# A nanobody against a Streptomyces RelE/ParE toxin

A tryptophan, bulky and aromatic, sits on a helix at this site on a Streptomyces RelE/ParE family toxin, part of a type II toxin-antitoxin system. Around it lie both hydrophobic and charged side chains.

Target sequence: MYKLRYSPPVEAVWDSLPDQARDEFTRAIAAACDDPWKHTKPRGEDPRDVRRILHLQHTVAGLLIMEAATFGRIYVDSLDYLS

Starting nanobody: EVQLVESGGGLVQPGGSLRLSCAASGRINSSYIIGWFRQAPGQEREFVALILLAGGSTDYSDSAKGRFTISRDNAKNTVYLQMNSLKPEDTGVYFCAARQLLSSTYKYWGQGTQVTVSS

Structure prediction before any mutation:
Amino acid sequence: MYKLRYSPPVEAVWDSLPDQARDEFTRAIAAACDDPWKHTKPRGEDPRDVRRILHLQHTVAGLLIMEAATFGRIYVDSLDYLS
Amino acid sequence: EVQLVESGGGLVQPGGSLRLSCAASGRINSSYIIGWFRQAPGQEREFVALILLAGGSTDYSDSAKGRFTISRDNAKNTVYLQMNSLKPEDTGVYFCAARQLLSSTYKYWGQGTQVTVSS
């Protein structure tokens, strides 16, 4: 199980999202926190790239998978509203 | 616009168990995290446990791990804190609180329910 981290710019985008986009992102990120390698796409061609893309109907997010000694983390480094 | 009401507190002997409930109403949906916090007399409020309403991911404080379980009722907007192996140091007022997934603060708070662990 991965813990979620994010930055103030990402929070600002989140605060502006409609409920439908927030709901969609939340469901997808919950799945990614359970198994990020299965539920996200790598940014490049390497399936082990820690830089992931989560492309949904209403948003697209850049994620970083970070392993710590006792647990993993997913850092949301970008979030963009598509409409 | 979110209302939270705690219940289930009471007096219990050390080693006993209690189940707290947090009933949520208003504009609450899957993007919310519900957390439990507690405050002992003369102490600052401290985090106990949380659950993400979408998918049910949980996290616990060190003092709660292995003894407390946070869960939700899929049919209701109700979150539970099952507290086992209670100790006198678990005494305090327990609050539930709500925040959205990518918000920095818990915006909505309940009134609290008293838990007293005493022999």

All structures and outcomes here are model predictions, and experiments might show something different. Numbering runs sequentially along each chain rather than following an antibody scheme. Every swap is in the binder, and each mutant is built on and compared with the working design, the best so far.

## L102I

Q: What does L102I in CDR3 do?

A: It is predicted to be deleterious. The leucine rests against target Y6, W14 and F25, while the mutant cannot be placed reliably. Isoleucine is equally hydrophobic but branches nearer the backbone, so shape probably matters in this aromatic patch.

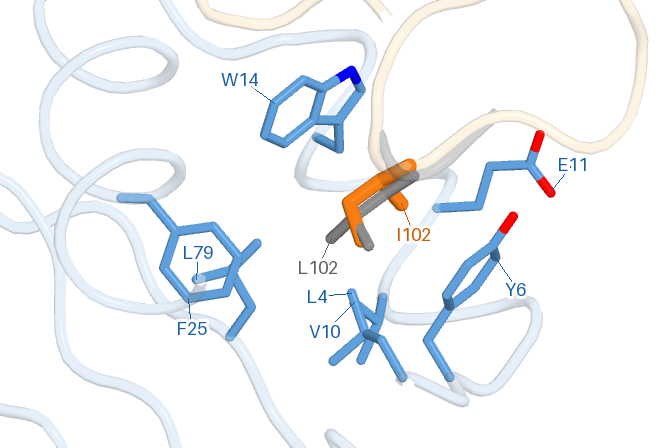
L102I near target Y6, W14 and F25, with the old side chain gray, the new one orange and target residues blue. Each close-up shows one of several predicted models, with close polar atoms joined by dashes; the text counts only contacts that most of the models share.

## S31V/L52N/S104T

Q: How does S31V/L52N/S104T fare?

A: Predicted binding is greatly reduced. Originally, binder S31 in CDR1 lies against target W14, R22 and T26, L52 in CDR2 touches T26, and S104 in CDR3 hydrogen-bonds to E11. Branching at either serine could crowd the interface, but no dependable complex emerges to show it.

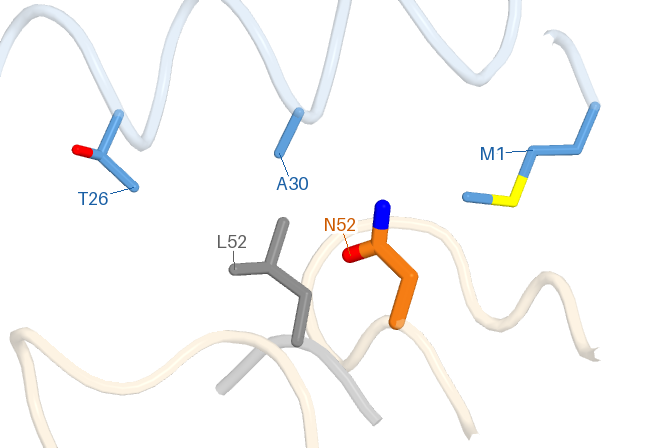
L52N with target M1, T26 and A30.

## L52F/S104T

Q: What about L52F/S104T?

A: This mutant is predicted to bind much worse, and its position is uncertain. Phenylalanine adds bulk beside target T26, and threonine adds a methyl where serine bonds to target E11. S104T is shared with the previous mutant, making it a suspect, though it is never tested alone.

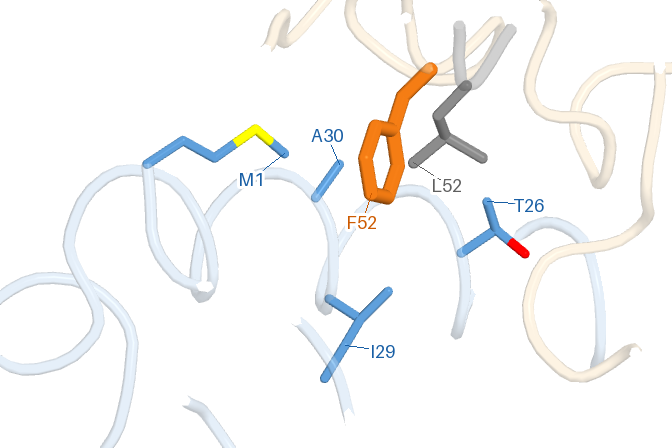
L52F with target T26, I29 and A30.

## S30I/D59G/L101P

Q: What follows from S30I/D59G/L101P?

A: The combination is predicted to be strongly deleterious, with no trustworthy pose. Binder S30 hydrogen-bonds to target D23, D59 only grazes K3, and L101 nestles among L4, W14, F25 and T26. Proline shortens that hydrophobic side chain and constrains CDR3, a plausible but unisolated cause.

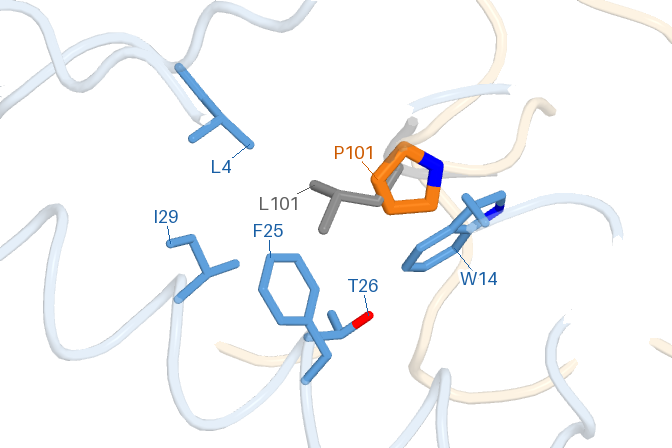
L101P laid onto the earlier pose, near target L4, W14, F25 and T26.

## R27K/L52V/S103A

Q: How does R27K/L52V/S103A compare?

A: Predicted binding is sharply reduced. Binder R27 forms a salt bridge with target D19, L52 meets T26, and S103 makes a backbone hydrogen bond to Y6. Lysine keeps the charge, valine stays hydrophobic and alanine retains the backbone, yet the mutant finds no convincing placement. The contacts do not explain why.

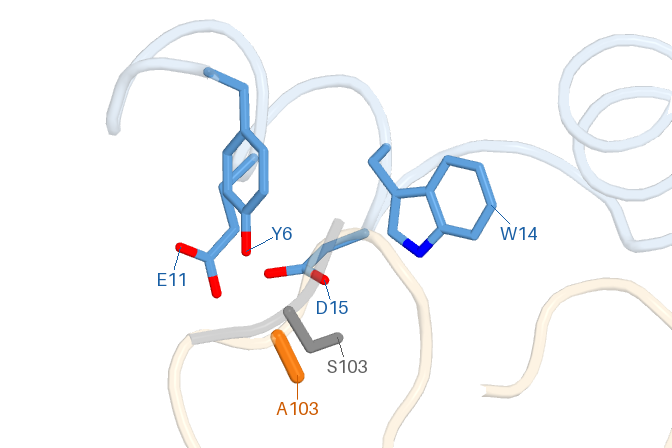
S103A laid onto the earlier pose, near target Y6, E11 and D15.

## R27H/S31K

Q: What happens with R27H/S31K?

A: It is predicted to bind far worse, leaving the complex ill defined. Histidine is mostly uncharged, a poor substitute for arginine opposite target D19. Lysine brings length and positive charge to a serine site beside target W14 and R22. Either could be responsible.

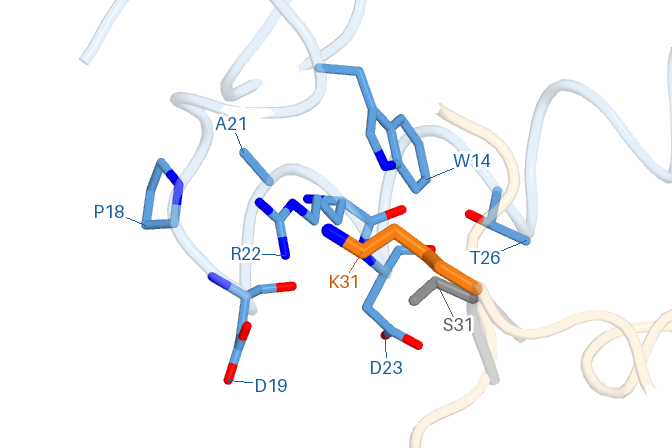
S31K laid onto the earlier pose, near target W14, D19 and R22.

## S31L

Q: What does S31L do alone?

A: It is predicted to be highly deleterious. Serine fits against target W14, R22 and T26, whereas the leucine mutant has no reliable pose. Since leucine adds no charge, crowding or the missing hydroxyl is the likely problem.

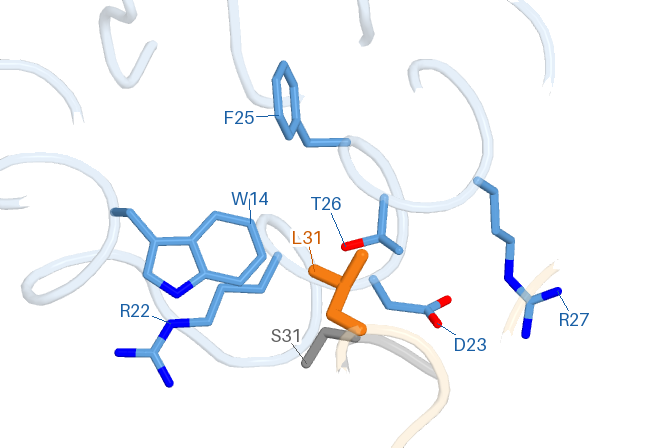
S31L laid onto the earlier pose, near target W14, R22 and T26.

## N29T/L52Q

Q: What is the effect of N29T/L52Q?

A: Predicted binding is improved, and this becomes the working design. In CDR1, N29 only brushes target D19, while T29 hydrogen-bonds to target D23, a natural partner for a hydroxyl. Q52 gives up leucine's contact with target T26, and binder Q100 loses its hydrogen bonds to W14 and R22. The new bond may outweigh these losses, but neither swap is isolated.

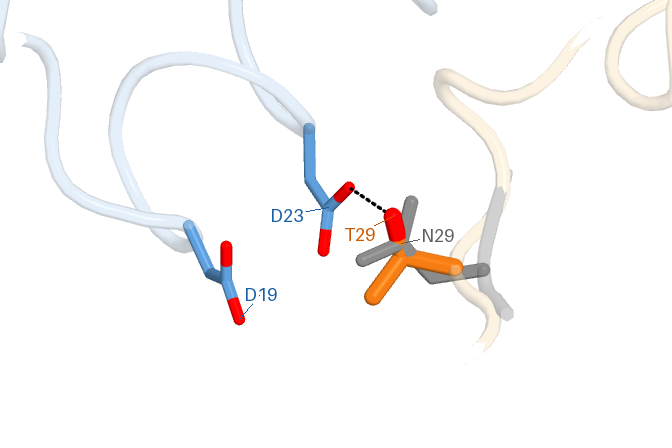
N29T with target D19 and D23.

## T29S/Q52L/Q100L

Q: How does T29S/Q52L/Q100L turn out?

A: Predicted binding is much reduced, and no firm pose results. Serine trims the threonine bonded to target D23, leucine returns at 52, and CDR3's Q100 turns nonpolar beside target W14 and R22. The starting design accommodates L52, so the other swaps seem likelier causes.

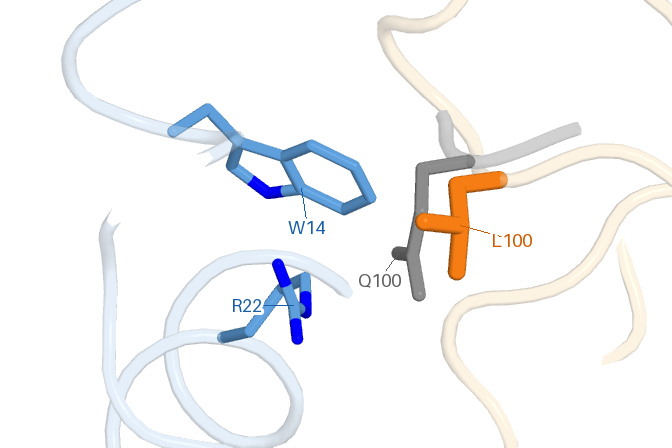
Q100L with target W14 and R22.

## S30V

Q: What does S30V change?

A: This CDR1 swap is predicted to be strongly beneficial and is carried forward. Serine's hydrogen bond to target D23 gives way to valine packing against target D23 and R27, and binder Q100 regains its bonds to W14 and R22. Even charged residues offer carbon surfaces to cover, and with binder T29 already bonding to D23, covering them may be more useful.

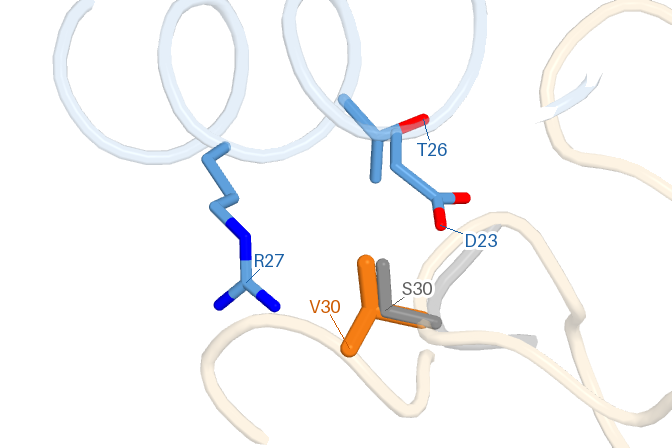
S30V with target D23, T26 and R27.

## S57R/Q100E

Q: What comes of S57R/Q100E?

A: The mutant is predicted to bind much worse. In CDR2, R57 reaches target M1 and the backbone of Y2, where serine had no lasting contact. E100 trades glutamine's hydrogen bonds to target W14 and R22 for a salt bridge with R22, and binder L102 loses a contact with target L4. The new contacts may not repay the cost of shedding water from charged groups.

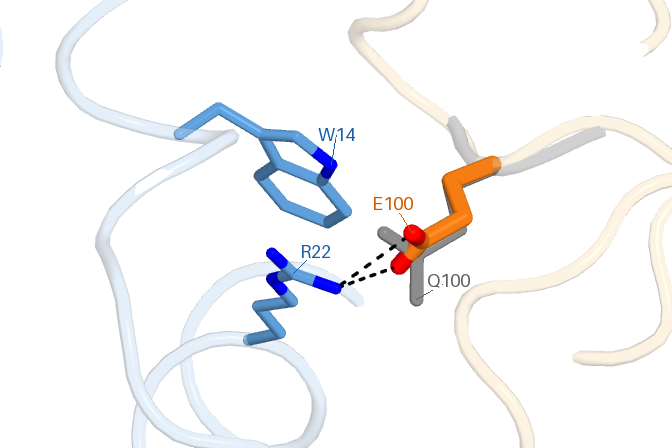
Q100E with target W14 and R22.

## A54N/S103Y/S104W

Q: How does A54N/S103Y/S104W perform?

A: It is predicted to be severely deleterious, with no credible placement. Binder A54 in CDR2 only skims target T26 and A30, while S103 and S104 hydrogen-bond to Y6 and E11 respectively. Large rings may not fit there, and tryptophan lacks serine's hydroxyl, though A54N could also contribute.

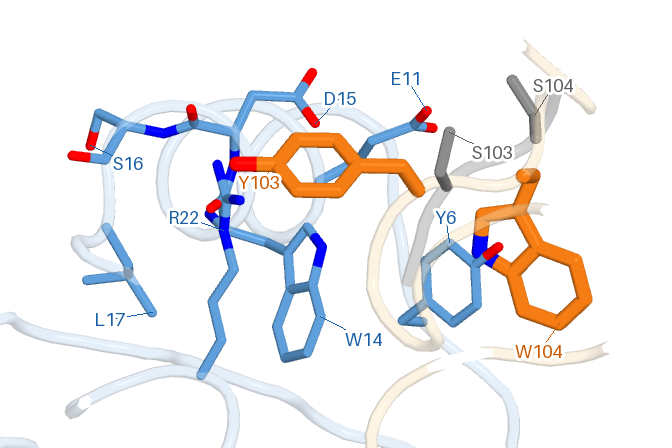
S104W and S103Y laid onto the earlier pose, near target Y6, E11, W14 and D15.

## S103N

Q: What about S103N by itself?

A: It is predicted to be neutral and is not kept. Asparagine preserves the backbone bond to target Y6 and adds hydrogen bonds to E11 and D15. These may simply replace bonds to water, bringing little net gain.

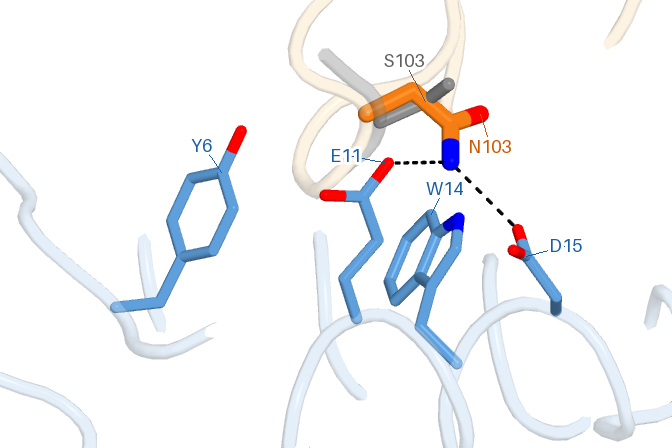
S103N with target Y6, E11 and D15.

## V30W/L102K/S103V

Q: What results from V30W/L102K/S103V?

A: Predicted binding is heavily reduced, and the pose is unresolved. Tryptophan greatly enlarges the valine lying against target D23 and R27, and valine adds branching at the backbone link to Y6. Lysine puts a charge where leucine meets target L4, Y6, W14 and F25, probably costly, though the swaps cannot be separated.

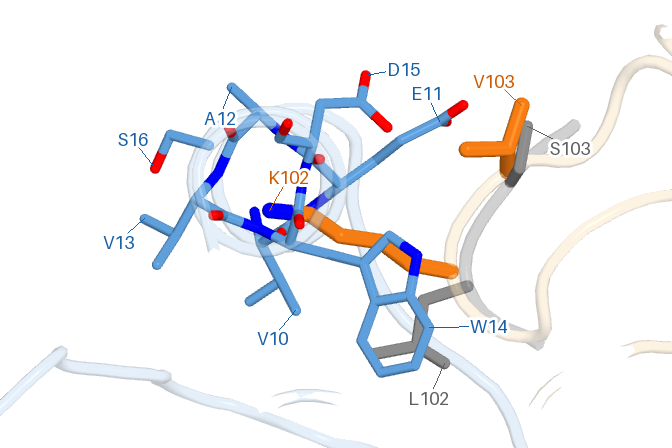
L102K and S103V laid onto the earlier pose, near target E11, W14 and D15.

## T29W/S31K

Q: How does T29W/S31K fare?

A: It is predicted to bind far worse and cannot be positioned with confidence. Tryptophan removes the hydroxyl bonded to target D23, and lysine again replaces the small serine beside target W14 and R22. Both add bulk to CDR1, which may lie too close to the target to accept it.

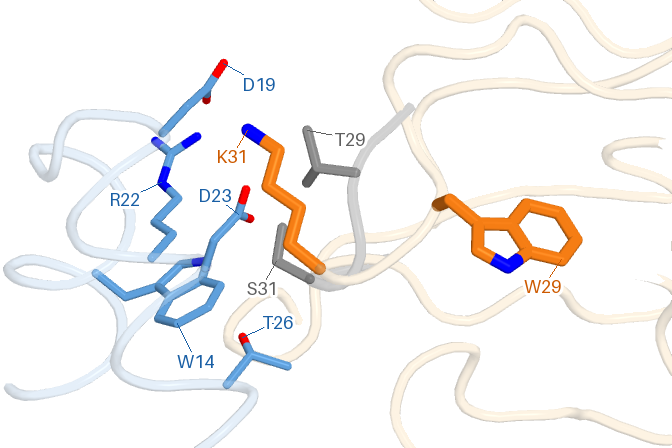
S31K and T29W laid onto the earlier pose, near target W14, R22 and D23.

## L102V/S103K

Q: What does L102V/S103K do?

A: The pair is predicted to be deleterious. V102 touches target Y6, W14 and E11 but misses leucine's partners L4 and F25. K103 keeps the backbone bond to Y6 and forms salt bridges with target E11 and D15. Meanwhile, binder L101 loses F25 and S104 loses its bonds to E11. The added charge pairing apparently cannot offset these losses.

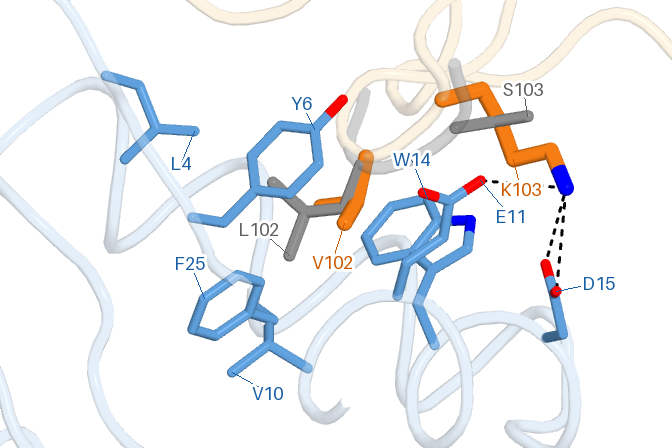
L102V and S103K with target L4, Y6, E11, W14, D15 and F25.

## S31T

Q: What is the effect of S31T?

A: Predicted binding is drastically reduced, with no dependable pose. Threonine keeps the hydroxyl and adds only a methyl beside target W14 and R22. Together with the valine, lysine and leucine mutants, this suggests there is no room beyond serine.

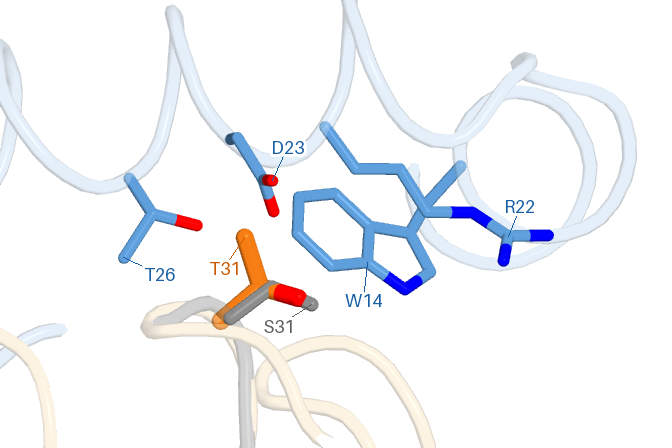
S31T laid onto the earlier pose, near target W14, R22 and T26.

## A54V/G55N/Q100G

Q: How does A54V/G55N/Q100G compare?

A: It is predicted to bind better and becomes the working design. V54 settles against target T26, R27 and A30, where alanine made only glancing contact, and N55 brushes A30, which glycine did not steadily reach. G100 forfeits glutamine's packing and hydrogen bonds with target W14 and R22, merely grazing W14, and binder L101 loses F25. Better CDR2 packing may explain the gain, but no swap is tested alone.

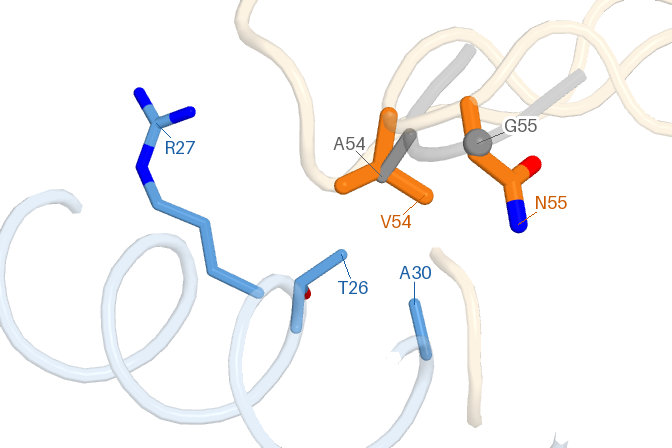
A54V and G55N with target T26, R27 and A30.

## The final design

The best design overall carries N29T/S30V/L52Q/A54V/G55N/Q100G. It is predicted to bind far better than the start, with a confidently modelled interface.

Final nanobody: EVQLVESGGGLVQPGGSLRLSCAASGRITVSYIIGWFRQAPGQEREFVALIQLVNGSTDYSDSAKGRFTISRDNAKNTVYLQMNSLKPEDTGVYFCAARGLLSSTYKYWGQGTQVTVSS

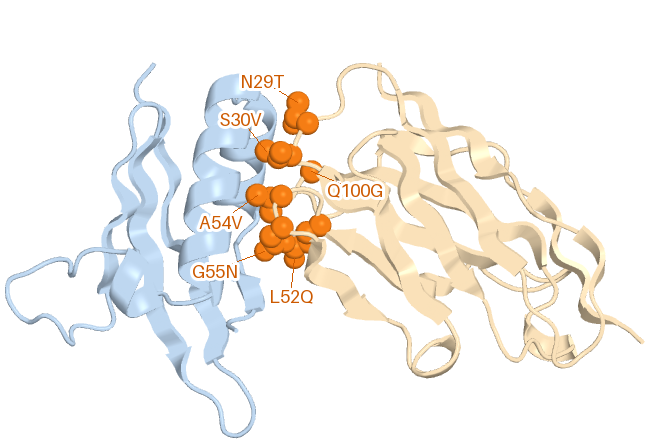
The whole final complex, with the target pale blue, the binder pale orange and side chains that differ from the start as orange spheres.

## What this target wants

The predictions favor hydrophobic side chains at binder 101 and 102, covering the patch formed by target L4, Y6, W14, F25 and T26, with leucine preferred to isoleucine at 102. Beside them, the best design keeps a backbone bond from 103 to target Y6, which serine or asparagine can supply, and serine at 104 bonding to target E11.

In CDR1, they favor serine at 31 against target W14 and R22, and valine at 30 against target D23 and R27. Binder R27 pairs with target D19, despite lying near the like-charged R22, and binder T29 bonds to D23. In CDR2, valine at 54 suits the helical surface at target T26, R27 and A30, although evidence for 27, 29 and 54 comes only from combined swaps. Binder L52 and Q100 appear dispensable in the combinations carried forward.

Avoid enlarging position 31, and be wary of branching or charge near the backbone at 102, or of disturbing 101 and 104. Extra salt bridges and hydrogen bonds do not reliably improve predicted binding here, and the clearest single gain comes from a small hydrophobic side chain that fits.